The target is an H-NS histone family protein from Paracoccaceae, or possibly one domain of it: MTEIDLNDLSLAELKTLEKDVAKAIAYFEGRKKAEAIAALEERAKEFGFKLEELTRLAPTKKRPASEAKYVHPENPSVTWSGHGRKPQWINAGLAAGKSLEDFAI

The starting design is a 77-residue minibinder: SNLEPKIRAILAGGLEIAEEMLEILLEFSPSKESERLFETVKAYQANPPAIEKTKKLLLKVFGRMRDYLEQVKRENQ

Modelled complex:
Amino acid sequence: MTEIDLNDLSLAELKTLEKDVAKAIAYFEGRKKAEAIAALEERAKEFGFKLEELTRLAPTKKRPASEAKYVHPENPSVTWSGHGRKPQWINAGLAAGKSLEDFAI
Amino acid sequence: SNLEPKIRAILAGGLEIAEEMLEILLEFSPSKESERLFETVKAYQANPPAIEKTKKLLLKVFGRMRDYLEQVKRENQ
């Protein structure tokens, strides 16, 4: 049986222990989360569902992703719907004398 | 065929899954809303209300679980 008396440790030893304990807790919590999520996936499968299918049924936050109207000239994965705050690449083009039509899909 | 019993069975299965989702949320990301939802899921299992109410509850729980799973993915990067 070993008991740790924290009052016997130097400040440096206490800081090292704190770091090591925090690391161990994070590792343990990560494993517990992964195990719980895996068990949930198996439970959903027992009812004939994939977990991803169930979570996809929930309404998402309002996102006009299907309404992309403009595309970044150098990166086709970067788009803008025309709604809300103008992206920096749009503002830069407008400042350089371009129009929104120059970015249109 | 008789659709009501099939719908009720699907919703009962959904409530079982929702209960387990909320157990995860309460263990790893507790909140008062998750506590309220958990109590509501248990109440719906004990005394099923109208189908539409159960559907709305399930979608709310599924959405919260989706948000949590996205958070877990970010933490694991």

The site is largely helical, with a hydrophobic strip of target I37, L40, F47, F49 and L54 flanked by basic K33 and R43. Binder helices 1 and 3 cover it. All structures here are computed, as is every judgment of whether a replacement helps binding, hurts it or leaves it alone; nothing is measured. Residues belong to the binder unless marked as the target's.

## Mutant 1

E33R + K56A changes residues on helices 2 and 3 that have no steady partner. The predicted effect is strongly negative, and the binder cannot be placed reliably. The starting contacts do not explain why.

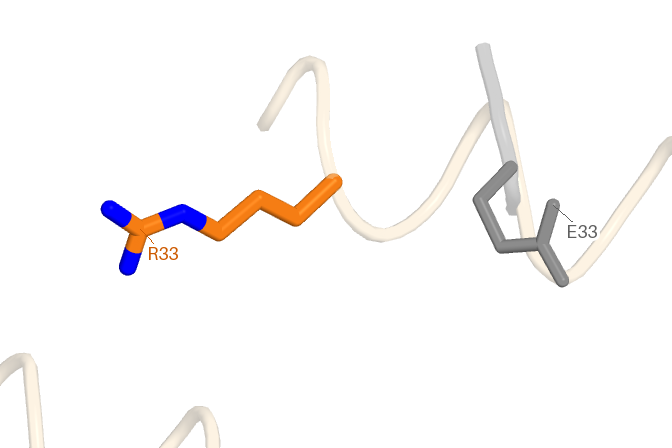
E33R overlaid on the earlier pose, with the old side chain gray, the new orange, and no target residue (otherwise blue) near enough to draw. In every panel, a dashed line is a polar contact in that particular model; only those that persist from model to model count as bonds in the text.

## Mutant 2

In I17V + E27T + R66L + V72W, I17 rests on target A44, F47, F49 and L54, and R66 hydrogen-bonds to the backbone of target T55, A58 and P59. E27 and V72 only graze the target. The mutant comes out behind in the prediction, its pose uncertain. Reduced packing and the loss of arginine's hydrogen bonds are plausible causes.

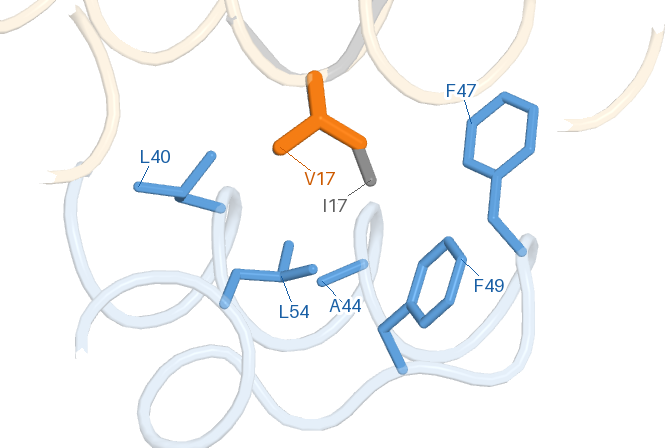
I17V overlaid on the earlier pose, among target A44, F47, F49 and L54.

## Mutant 3

E16D + E20D + F28I + R66D alters both glutamates paired with target R43, the ring against target K32 and K33, and the backbone-binding arginine. It is predicted to be very damaging, with no dependable pose. Aspartate may fall short of target R43, and it cannot replace arginine as a hydrogen-bond donor.

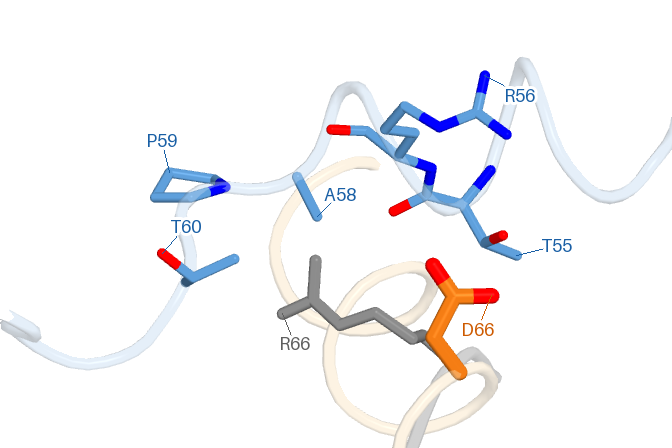
R66D overlaid on the earlier pose, beside target T55, A58 and P59.

## Mutant 4

G13Y + E75D replaces a glycine brushing target F47 and a glutamate salt-bridged to target K33. The predicted effect is negative, and the placement becomes unclear. Tyrosine may crowd the interface, or the shorter acid may pair less well.

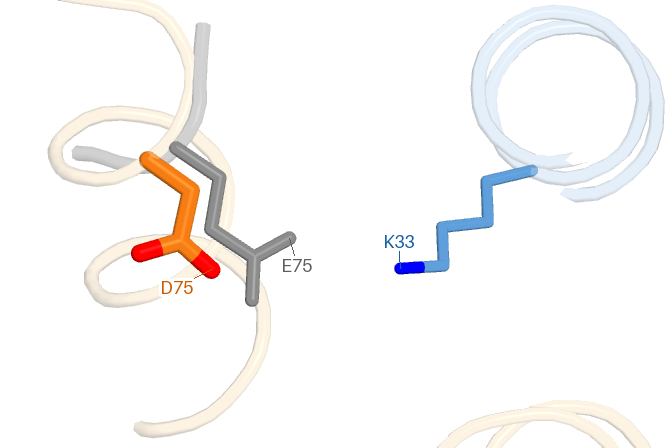
E75D beside target K33.

## Mutant 5

L59S + R66F changes the leucine against target L57 and the arginine that holds the target's backbone. This is predicted to be damaging, and no clear pose emerges. Serine offers little hydrophobic surface and a phenyl ring lacks arginine's donors, so either could be responsible.

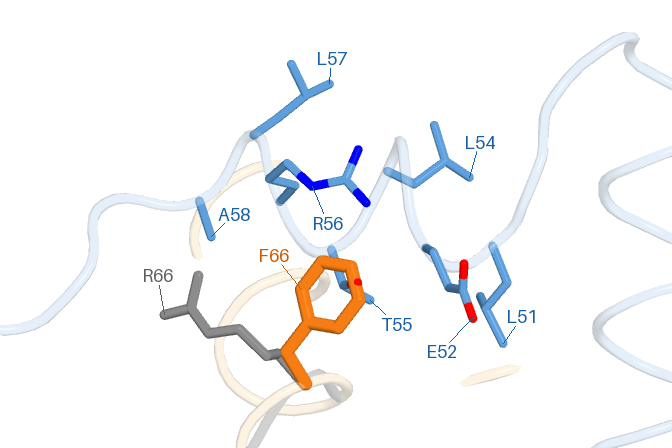
R66F overlaid on the earlier pose, near target L54, T55 and A58.

## Mutant 6

In L3M + L69K, L3 has no steady contact, while L69 lies against target I37 and L51. The pair falls far behind in the prediction, without a reliable pose. A charge beside hydrophobic residues may be costly in this background, though the lysine is not tested alone.

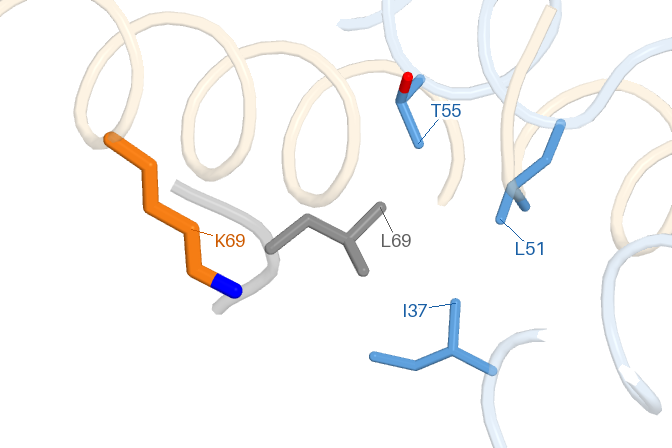
L69K overlaid on the earlier pose, with target I37, L51 and T55.

## Mutant 7

K60L + Y68F replaces a lysine without a steady partner and a tyrosine that just reaches target K33. It is predicted to be highly advantageous and becomes the incumbent. F68 settles against target K33 and I37, while L60 grazes target I105. Losing the hydroxyl probably suits this nonpolar patch, but the two contributions cannot be separated.

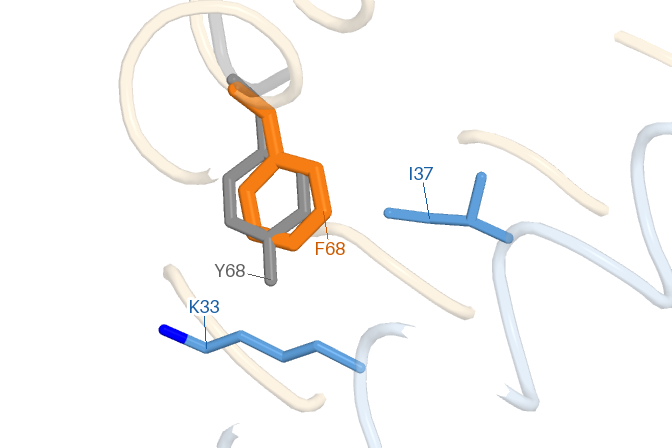
Y68F with target K33 and I37, the old binder overlaid on the new pose.

## Mutant 8

In E35K + K56A, E35 makes no steady contact, and K56 now leans on target V71. The pair is predicted to be tolerated, with no real gain, so the incumbent stays. A56 meets target V71, P76 and I105, and nearby E52 and K53 also reach the target's loops. Extra contacts evidently need not improve the prediction.

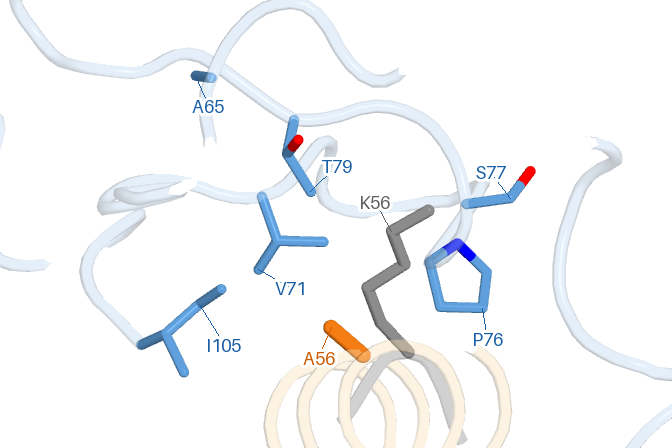
K56A among target V71, P76 and I105.

## Mutant 9

I17E + E20L + R36Y + R64H changes the isoleucine on the hydrophobic strip, a glutamate paired with target R43, and two arginines with little or no contact. The predicted effect is strongly negative. The pose shifts: E17 takes over the salt bridge to target R43, and M65 leaves target L40 and T55. A charge at position 17 probably suits the strip poorly.

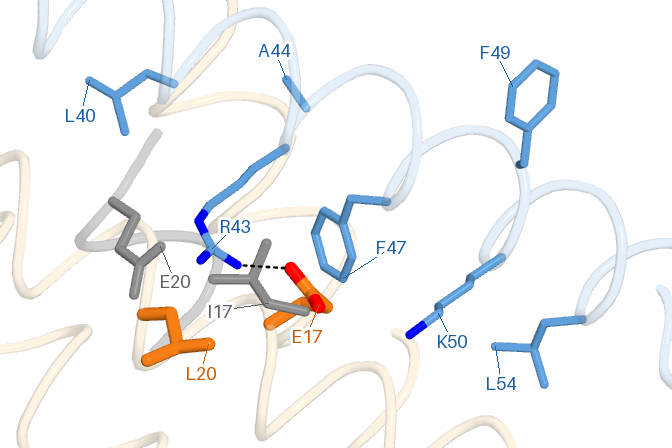
I17E + E20L with target R43, A44, F47, F49 and L54.

## Mutant 10

In G14M + E52V + K56A + L69K, G14 and E52 lack steady partners, K56 touches target V71, and L69 touches target I37 and L51. The mutant comes out far ahead in the prediction and becomes the incumbent.

M14 covers target F49 and L54, V52 meets target P73, E74 and P76, and A56 nestles against target V71, P76 and I105. K69 keeps target I37 and forms salt bridges with target E41 and E52. Broader nonpolar packing likely helps, though no replacement can take sole credit. K56A and L69K both appeared in losing mutants, so context seems to matter.

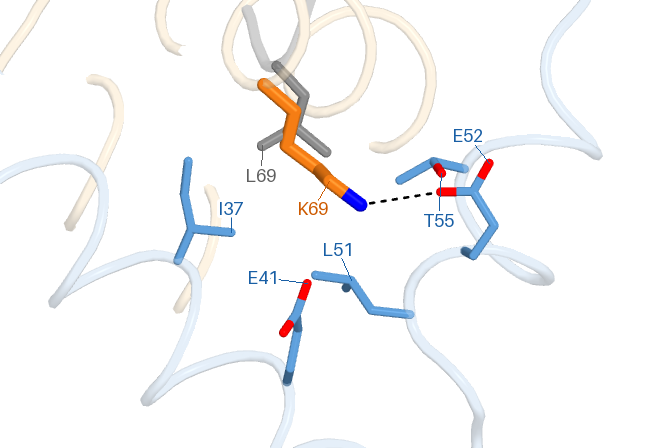
L69K with target I37, E41 and E52.

## Mutant 11

M14Y + E20Y + F28D + L59Q alters, in order, the contacts with target F49 and L54, R43, K32 and K33, and L57 and P76. It is predicted to be severely damaging. D28 pairs with target K33 and Q59 hydrogen-bonds to target S77, but the salt bridges to target R43 and E41 disappear. The new polar contacts may not repay those losses and the removal of two hydrophobic side chains.

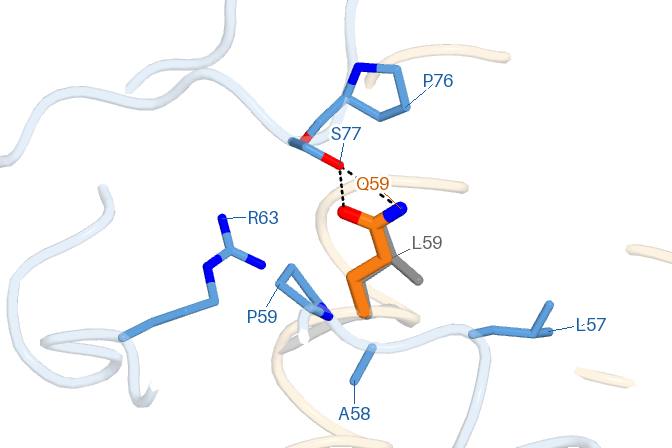
L59Q among target L57, P59, P76 and S77.

## Mutant 12

E20N + L57V replaces the glutamate paired with target R43 and a leucine skimming target I105. The prediction is essentially unchanged, and the incumbent stays. N20 hydrogen-bonds to target R43, while V57 rests on target I105 as A56 loses it. A neutral polar partner may therefore suffice for that arginine.

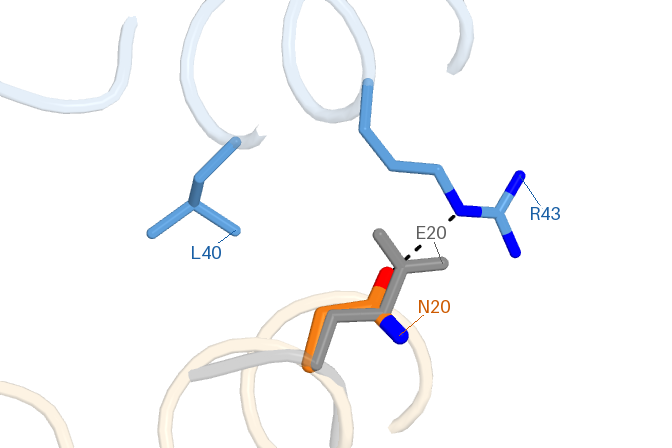
E20N beside target L40 and R43.

## Mutant 13

In A56S + F62I, A56 sits against target V71, P76 and I105, and F62 against target L54 and L57. The mutant ends far behind in the prediction. S56 hydrogen-bonds to the backbone of target P76 but loses target I105, I62 loses target L57, and M14 leaves target L54. Disrupted packing probably outweighs the added bond.

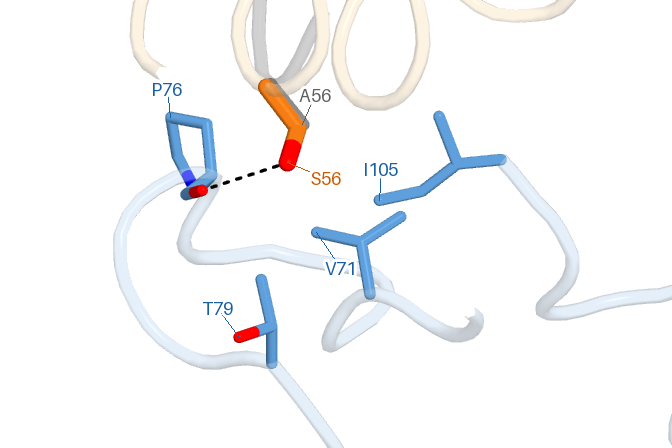
A56S among target V71, P76 and I105.

## Mutant 14

I10V + F28W + F68W + K69I changes an isoleucine on target F49, two rings beside target K33, and the lysine bridging target E41 and E52. The set is predicted to be tolerated, leaving the incumbent in place. V10 and both tryptophans keep the old partners, and W28 adds target E29. I69 retains only target I37, so the salt bridges seem dispensable, unless the other replacements compensate.

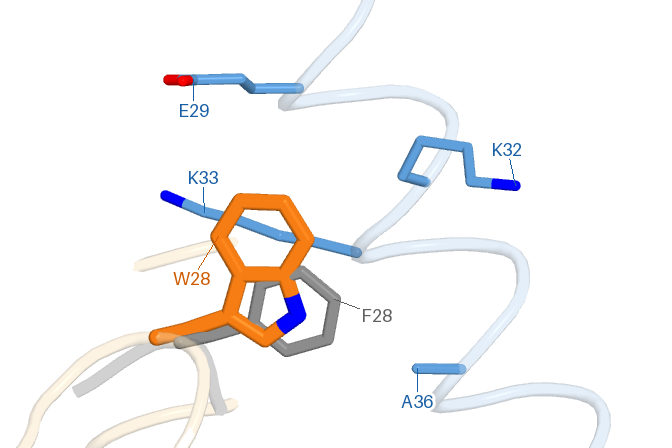
F28W with target E29, K32, K33 and A36.

## Mutant 15

V52E + K53A replaces the valine on target P73, E74 and P76 and a lysine hydrogen-bonded to the backbone of target E101, D102 and A104. The predicted effect is large and negative. Neither new residue holds a steady contact, and R36, Y44 and K55 also lose loop contacts. One or both positions likely anchor this side of the interface.

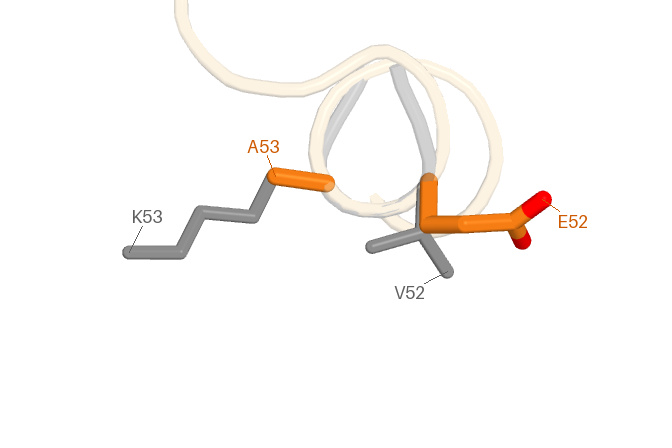
V52E + K53A, the old binder overlaid on the new pose, with no target residue near enough to draw.

## Mutant 16

In E33R + A56V + L60F + R66Y, E33 lies near the like-charged target E67, A56 against target V71, P76 and I105, L60 on target A68, and R66 along the target's backbone. The combination is predicted to be very damaging and yields no trustworthy pose. Crowding at 56 or 60 and lost hydrogen bonds at 66 are possible reasons.

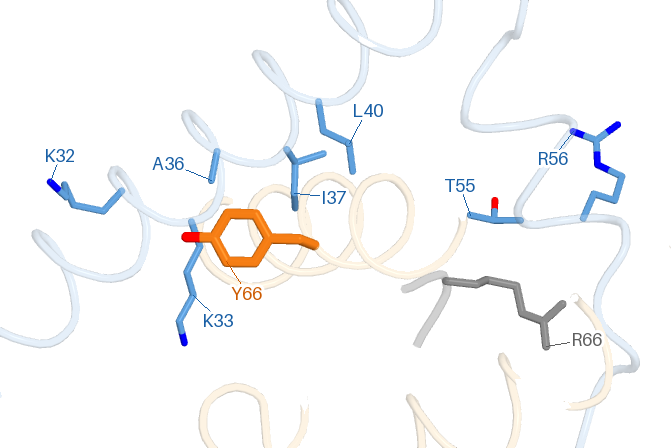
R66Y overlaid on the earlier pose, with target K33, I37, L40 and T55.

## What the target wants

The best design overall is mutant 10, carrying G14M + E52V + K56A + K60L + Y68F + L69K and predicted to be far better than the start: SNLEPKIRAILAGMLEIAEEMLEILLEFSPSKESERLFETVKAYQANPPAIVKTKALLLLVFGRMRDFKEQVKRENQ

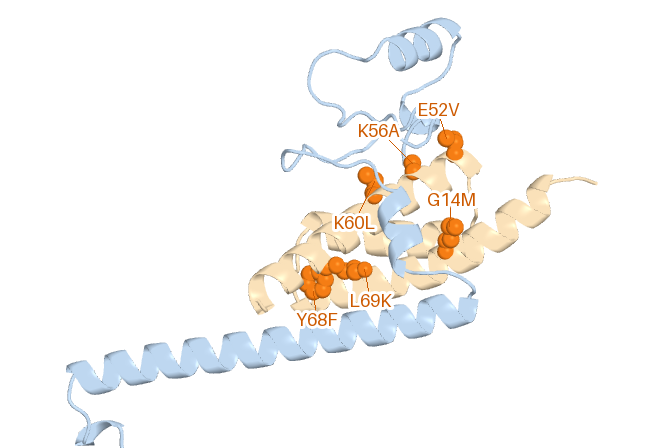
The final complex, target pale blue and binder pale orange, with side chains that differ from the start as orange spheres.

The predictions favor a binder that covers both the helical strip and the neighboring loops, although every preference is inferred from combined replacements. The strip takes hydrophobic side chains at 10, 14, 17, 21, 24, 62 and 65, with aromatic rings at 28 and 68 beside target K33. Position 20 suits a polar partner for target R43, either glutamate or asparagine. Position 69 accepts an aliphatic residue or, in some backgrounds, lysine.

At the loops, the predictions favor nonpolar residues at 52, 59 and 60, a small alanine at 56, and the long hydrogen-bond donors K53 and R66 reaching the target's backbone. They argue against replacing those donors, putting an acid at 17 or 52, or trading packing for polar contacts at 28, 56 and 59.